The target was the bacterial medium/long-chain acyl-CoA thioesterase YigI.

Target sequence: MTPVFERILASFRQQSFMQTLGAQLTDAKEGEVSIELPFSDALCQQQGFLHAGVVATLADNVCGYAALTQTPDGADVVTAEFKINFVRPAIGERLVAQGTVETVGKRLCVCRGEVSAISQGTRKTVALVQATVAIV

Starting minibinder sequence: RKAKITHLRIQLYKFRKYLRAEASFYQEDGKISEEEIEGIANALKEILKRETGKDKGFQVEVLKRTYSFKIIVRIKI

In silico complex, binder last:
Amino acid sequence: MTPVFERILASFRQQSFMQTLGAQLTDAKEGEVSIELPFSDALCQQQGFLHAGVVATLADNVCGYAALTQTPDGADVVTAEFKINFVRPAIGERLVAQGTVETVGKRLCVCRGEVSAISQGTRKTVALVQATVAIV
Amino acid sequence: RKAKITHLRIQLYKFRKYLRAEASFYQEDGKISEEEIEGIANALKEILKRETGKDKGFQVEVLKRTYSFKIIVRIKI
């Protein structure tokens, strides 16, 4: 594994919530992180779509970790704010979230993220996010 | 340099008219062989056979990323 992936994975593993969700870190490189989540009835809202909170968790995590790849070893990050737009129902065999760094400052990163649903090889965007991540 | 598989997770879940068994793990140095993939897929098929009583109609999907690996077996229910 690359040092970047190992650093992000070490943090990702410590999140018992990600294990509870069944999320998997699938890629991490300088300024870019991907996380996947299989569908589960246990994560659904009352209409059978994955809960907006699950979608938001993936979006937040890919943005935060994308920012973390741009920080020195020993630094950490915390999300200061994000705005998310849910553009389609979260239904599919799995969700794929991808986060990228847009800008890196001394104390703040701006990141963008996208969450998509995969079904039968087709990808549909479920949510779009922009986040401000603080370097601490 | 030896291949290492870490953080193996097995999940069983339903989506629409399919029951799915998924193995996910991280692959360190080395390459998982085709025989190893088939072995994992067969183990997942056995889980689905026990849950459904069916022994035909399995669909296998292998998802490979740089460091992560998934094998999904599904059957219509």

All structures here were modelled, and all effects on binding were predicted from those models rather than measured.

The first step changed binder tyrosine 13 to arginine, and predicted binding was reduced relative to the starting design, which remained the reference. Tyr13, on the binder's first strand, had rested against target Pro38. Aromatic rings suit proline's nonpolar surface, so the ring may have helped in this background, but the variant could not be placed reliably enough to tell.

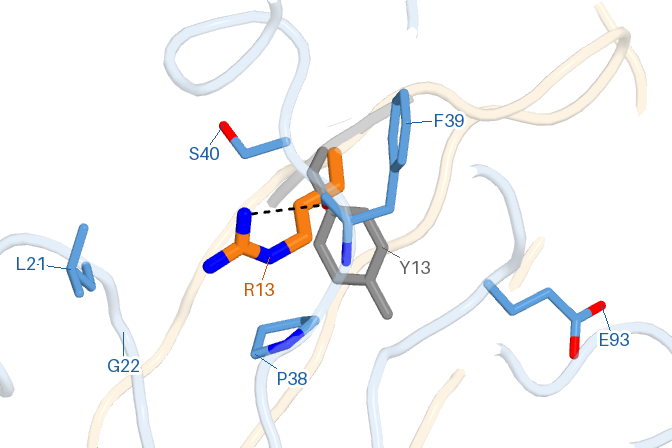
Binder tyrosine 13 to arginine near target Pro38, Phe39 and Glu93, with the old side chain gray, the new one orange and target residues blue. Throughout, dashed lines are the polar contacts of just the one model drawn; the text counts only contacts that most of the models share.

Changing arginine 9 to histidine, on the same strand, was predicted to weaken binding. Binder Arg9 had lain against target Gly22 and hydrogen-bonded to the backbone of Gly22 and Ala23. The variant's pose was uncertain, though the shorter histidine plausibly could not reach the same backbone atoms.

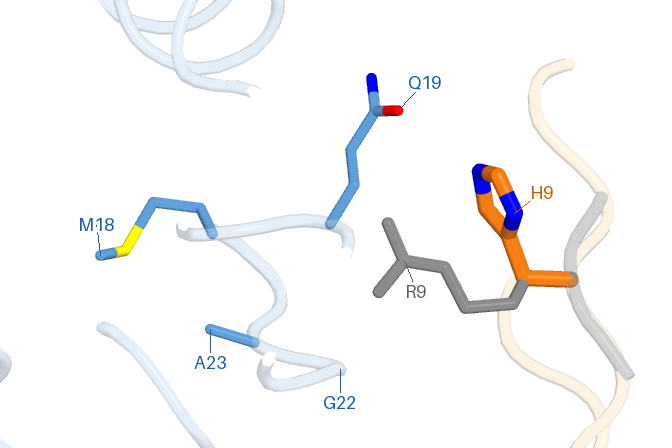
Binder arginine 9 to histidine, overlaid on the reference pose near target Gln19, Gly22 and Ala23.

Leucine 63 to arginine, on the binder's third strand, came out far behind in the prediction. Leu63 had packed against target Arg94, whose long side chain offers a nonpolar stem as well as a charged tip. No dependable pose emerged, but a likely explanation is that the edit replaced that packing with repulsion between positive charges.

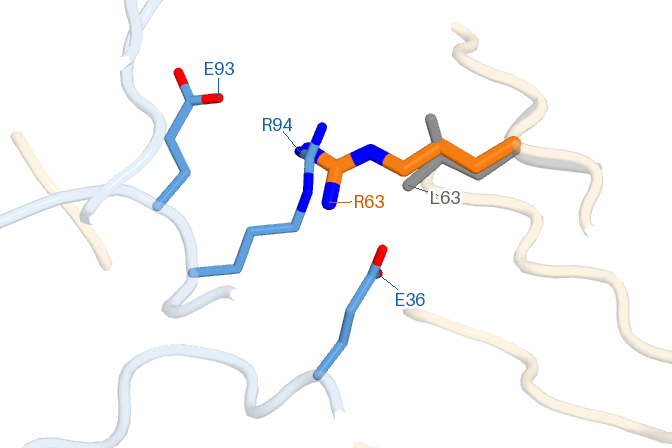
Binder leucine 63 to arginine, overlaid on the reference pose near target Glu36, Glu93 and Arg94.

The next step, phenylalanine 15 to asparagine, greatly reduced predicted binding. From the first strand, binder Phe15 had covered a patch formed by target Phe39, Ile91, Gly92 and Glu93. A small polar amide is probably a poor match for this partly hydrophobic surface, although the model left the new contacts unresolved.

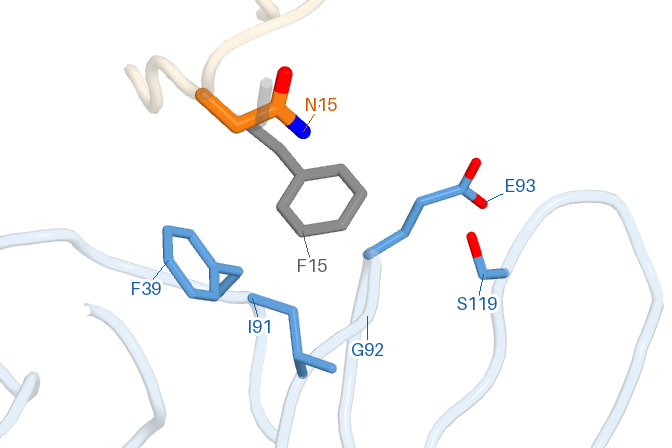
Binder phenylalanine 15 to asparagine, overlaid on the reference pose near target Phe39, Ile91, Gly92 and Glu93.

Phenylalanine 15 to leucine also fell far behind in the prediction, again without a reliable pose. Leucine kept the position hydrophobic, so hydrophobicity alone seemed insufficient. Together, the two edits suggested that the target patch around Phe39 and Ile91 needed the breadth or flatness of a ring.

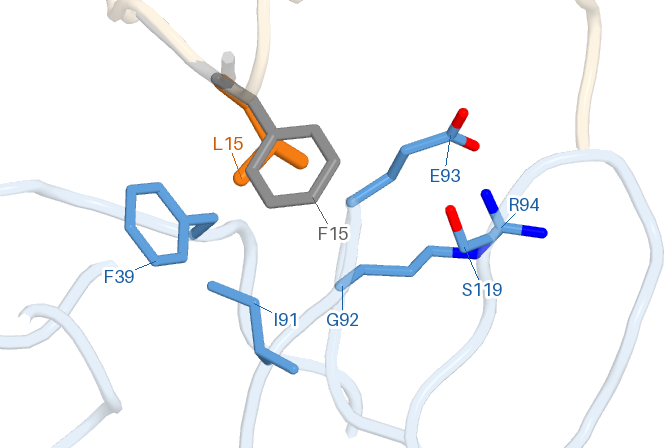
Binder phenylalanine 15 to leucine, overlaid on the reference pose near target Phe39, Ile91, Gly92 and Glu93.

With histidine 7 to aspartate, in a binder loop, predicted binding was greatly improved. His7 had touched and hydrogen-bonded to Arg13 on a target helix, whereas Asp7 formed a salt bridge with it. Giving that arginine a negative partner in place of a mostly neutral one probably explained the gain. Nearby, binder Arg9 gained packing against target Gln19 and lost its hydrogen bond to Gly22. This variant became the reference.

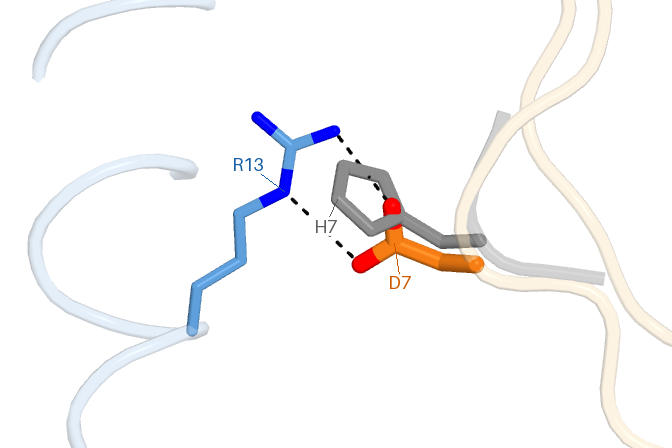
Binder histidine 7 to aspartate beside target Arg13.

Glutamine 11 to tyrosine, on the first strand, was predicted to weaken binding sharply. Binder Gln11 had only grazed target Gly22 and Pro38, while the tyrosine packed against both and hydrogen-bonded to the Gly22 backbone. Elsewhere, binder Asp7 gained packing with target Arg13, binder Lys70 traded a hydrogen bond to target Gln24 for a salt bridge with Glu36, and binder Tyr26 lost contact with target Met1. The ring may have disturbed the overall fit despite its added local contacts.

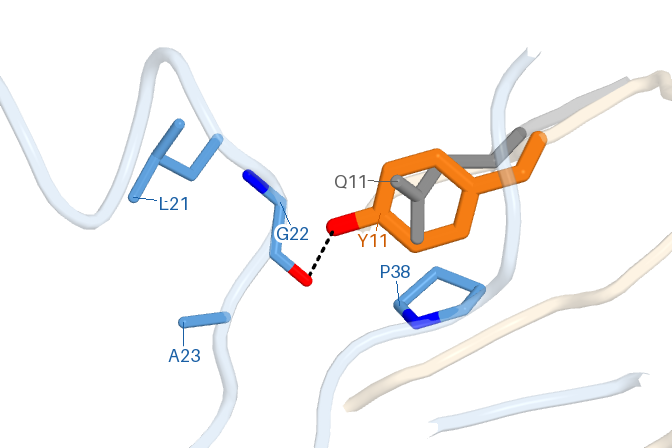
Binder glutamine 11 to tyrosine near target Gly22 and Pro38.

Serine 68 to glycine, on the fourth strand, reduced predicted binding. Binder Ser68 had touched target Thr26 and hydrogen-bonded to its backbone, but glycine held no lasting contact. Hydrogen bonds from binder Phe25, Glu28 and Tyr67 to target Gln24, Met1 and Thr2, respectively, also disappeared, although new ones formed along the binder's first strand. Glycine's flexibility may have loosened this end of the interface.

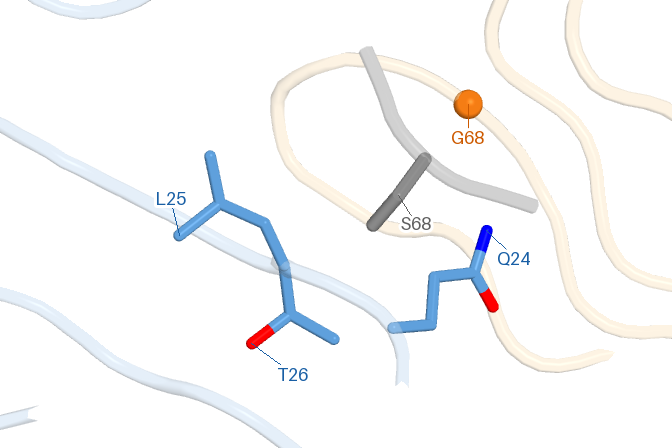
Binder serine 68 to glycine near target Gln24, Leu25 and Thr26.

Changing tyrosine 67 to histidine in the adjoining binder loop left predicted binding essentially unchanged. The smaller ring still packed against target Met1 and Phe5 and hydrogen-bonded to the Thr2 backbone, though it no longer packed against Thr2. The backbone of binder Phe69 gained a hydrogen bond to target Gln24. Histidine apparently did most of the same work, and the reference kept its tyrosine.

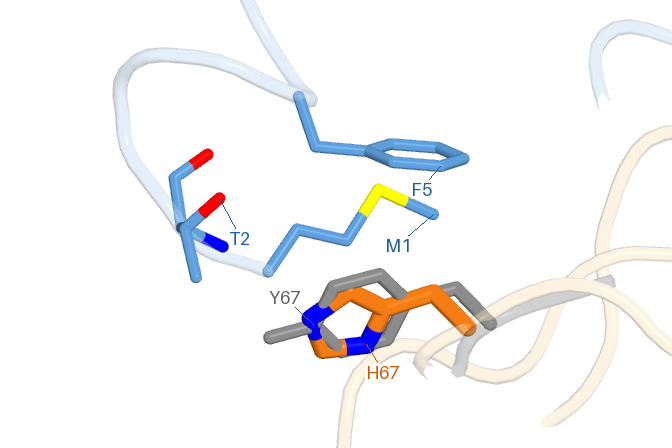
Binder tyrosine 67 to histidine near target Met1, Thr2 and Phe5.

Glutamine 11 to isoleucine came out about level in the prediction and was not kept. Like glutamine, isoleucine only brushed target Gly22 and Pro38. With so little contact, exchanging a polar side chain for a nonpolar one of similar size seemed to matter little.

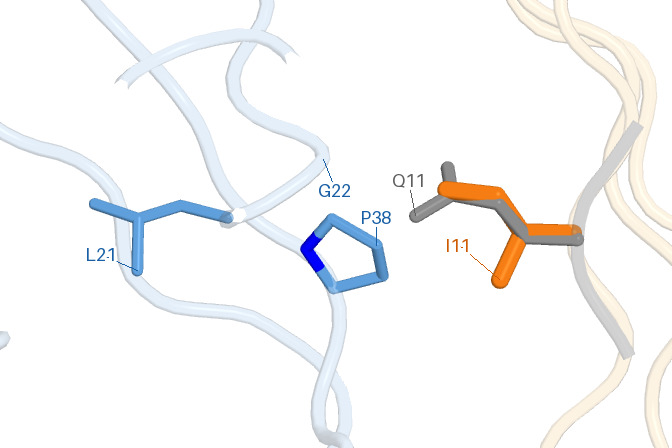
Binder glutamine 11 to isoleucine near target Leu21, Gly22 and Pro38.

Lysine 70 to arginine, on the fourth strand, made no clear difference to predicted binding, so lysine stayed. Binder Lys70 had hydrogen-bonded to target Gln24 and packed against Glu36. The arginine formed a salt bridge with Glu36 but also approached target Arg94, so attraction and repulsion may have cancelled. Binder Ser68 and Phe69 gained contacts with target Gln24, while Ser68 lost its hydrogen bond to target Thr26.

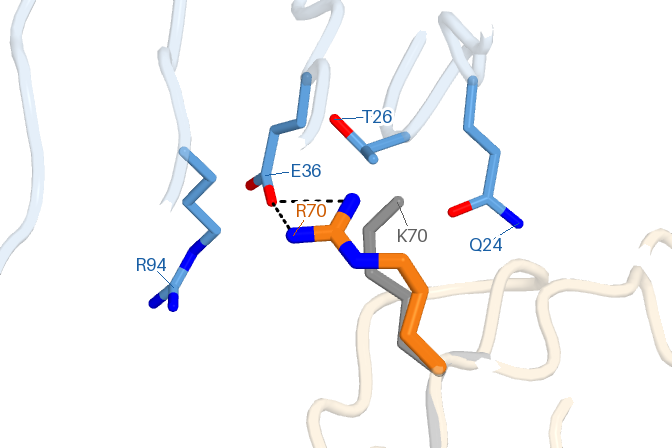
Binder lysine 70 to arginine near target Gln24, Glu36 and Arg94.

Glutamine 11 to tryptophan came out behind in the prediction. The indole packed against target Gly22 and Pro38, which glutamine had hardly reached. Binder Ser68 shifted its packing from target Thr26 to Gln24, and binder Tyr26 lost target Met1, as it had with tyrosine at position 11. That repeated loss suggested that a bulky ring here altered how distant parts of the binder sat.

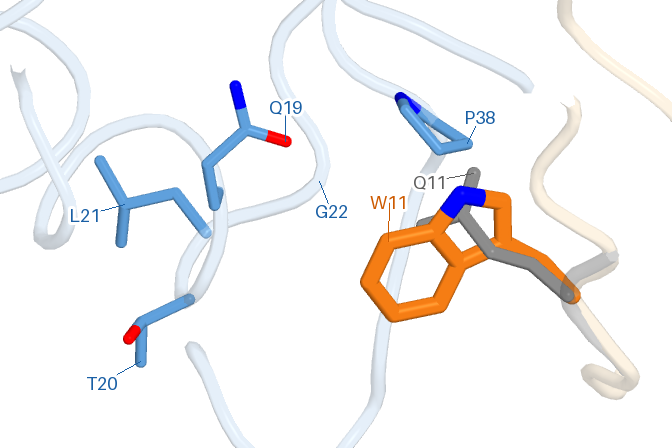
Binder glutamine 11 to tryptophan near target Leu21, Gly22 and Pro38.

Arginine 20 to isoleucine, on the second strand, was predicted to strengthen binding and was carried forward. Binder Arg20 had both packed against target Glu93 and formed a salt bridge with it. Ile20 kept the packing, and binder Arg74 took over the salt bridge, though this put it near target Arg94. Binder Arg9 also lost its packing against target Gln19. The gain may have come from dividing the work at Glu93 between a nonpolar residue and a charged one.

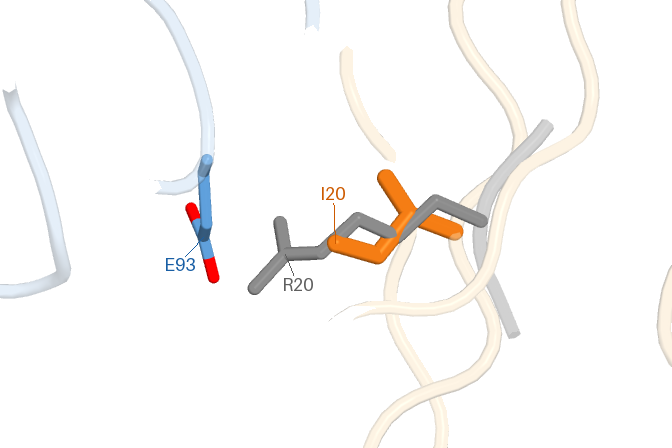
Binder arginine 20 to isoleucine beside target Glu93.

Tyrosine 13 to arginine was then tried on the reference carrying Asp7 and Ile20, and predicted binding was about unchanged. The arginine preserved tyrosine's packing against target Pro38 and Phe39 and added a hydrogen bond to the Glu93 backbone. Binder Gln59 gained a hydrogen bond to target Gln120, but binder Arg9 lost one to target Ala23, and binder Glu61 approached the like-charged target Glu93. Tyrosine stayed, yet the contrast with the first step showed that an edit's predicted effect could depend on its background.

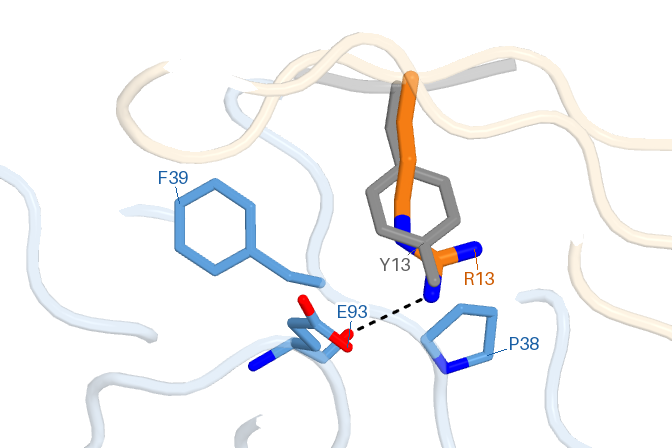
Binder tyrosine 13 to arginine near target Pro38, Phe39 and Glu93.

After arginine 16 to lysine, in a binder loop, predicted binding held steady, and the edit was not retained. Arg16 had only skimmed target Ile91, and lysine made no persistent contact. With the charge preserved, there was probably little to gain or lose.

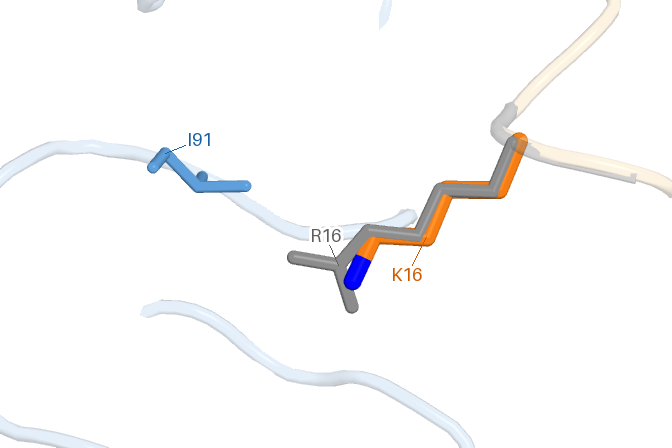
Binder arginine 16 to lysine near target Ile91.

Glutamine 27 to valine, in another binder loop, came out ahead in the prediction and joined the reference. Both side chains made only marginal contact with target Met1, so the contacts did not explain the improvement.

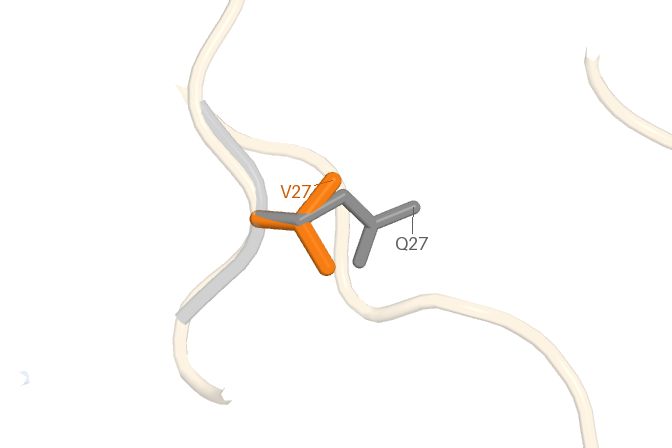
Binder glutamine 27 to valine, with no target residue close enough to be drawn.

Lysine 70 to serine improved predicted binding, making this variant the reference. Serine kept the hydrogen bond to target Gln24 and gave up the packing against Glu36. Binder Gln11 and Glu22 now packed against target Pro38, and Glu22 formed a salt bridge with target Arg94. Binder Arg74 was no longer close to that arginine, while binder Ser68 lost its hydrogen bond to target Thr26. Since lysine and arginine had performed alike, removing a long, positive side chain near target Arg94 may have been what helped.

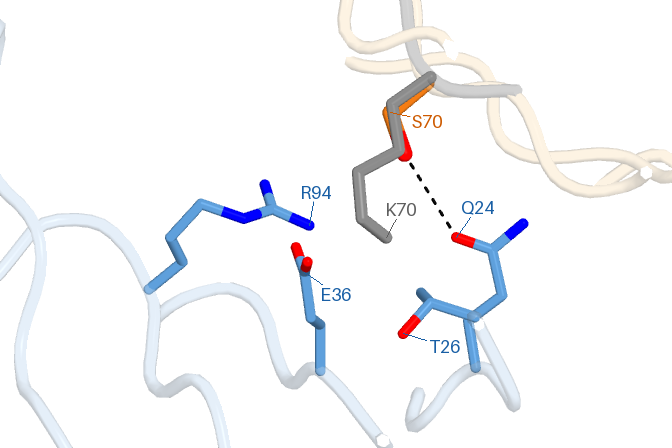
Binder lysine 70 to serine near target Gln24, Glu36 and Arg94.

Glutamine 11 to asparagine was predicted to weaken binding. In this reference binder Gln11 packed against target Pro38, which asparagine, one carbon shorter, scarcely reached. Binder Arg9 also exchanged its hydrogen bonds to the backbone of target Gly22 and Ala23 for one to Gln19, and binder Gln59 gained one to target Gln120. Position 11 thus appeared to need enough reach without the bulk of a ring.

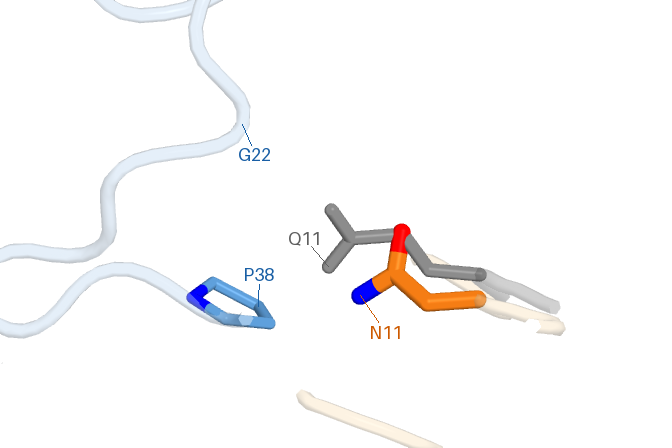
Binder glutamine 11 to asparagine near target Gly22 and Pro38.

With valine 27 to phenylalanine, predicted binding was reduced, and valine stayed. Neither residue did more than graze target Met1. However, binder Glu28 went from a backbone hydrogen bond with Met1 to simple packing, binder Phe25 lost its hydrogen bond to target Gln24, and binder Tyr67 stopped packing against target Thr2. The larger side chain may have acted indirectly by reshaping its loop.

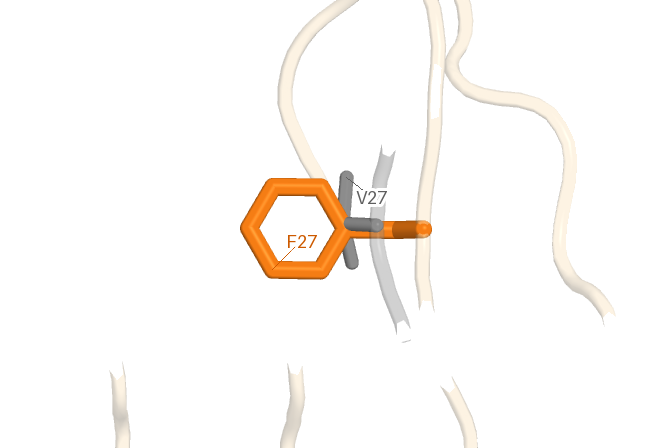
Binder valine 27 to phenylalanine, with no target residue close enough to be drawn.

The best design combined histidine 7 to aspartate, arginine 20 to isoleucine, glutamine 27 to valine and lysine 70 to serine. It came out far ahead of the start in the prediction, with a confidently modelled interface.

Final sequence: RKAKITDLRIQLYKFRKYLIAEASFYVEDGKISEEEIEGIANALKEILKRETGKDKGFQVEVLKRTYSFSIIVRIKI

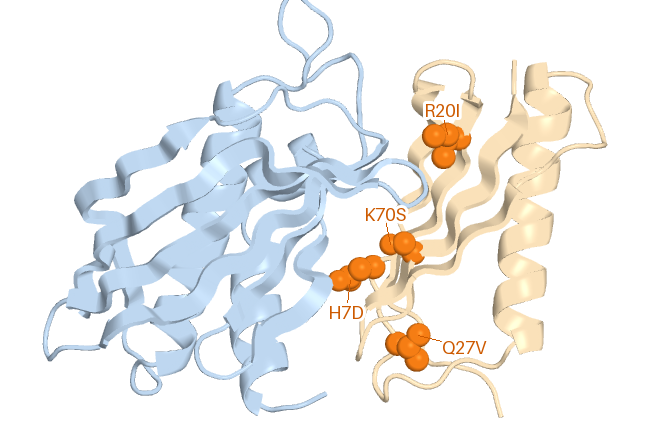
The final complex, with the target pale blue, the binder pale orange and side chains that differ from the start as orange spheres.

Overall, the predictions favored a binder that matched this target's arginines with suitable partners: an acidic residue at binder position 7 for target Arg13, and a nonpolar Leu63 against target Arg94, which also paired with binder Glu22. They favored phenylalanine at position 15 over the target's Phe39 and Ile91 patch, and a long hydrogen-bond donor at position 9 to reach the target backbone. Isoleucine suited binder position 20, with Arg74 supplying the charge for target Glu93, while small polar serines suited positions 68 and 70 beside target Gln24 and Thr26. Valine was preferred at binder position 27, for unclear reasons. The rings of binder Tyr26 and Tyr67 covered the target's N-terminal region, although Tyr26 was never varied and histidine served about as well at 67. Tyrosine was the safer choice at binder position 13.

The binder changes to avoid, according to the predictions, were a positive charge at 63, loss of the ring at 15, histidine at 9, glycine at 68 and phenylalanine at 27. At position 11 they favored a medium-sized side chain, such as glutamine or isoleucine, and disfavored large aromatic rings even when those made more local contact.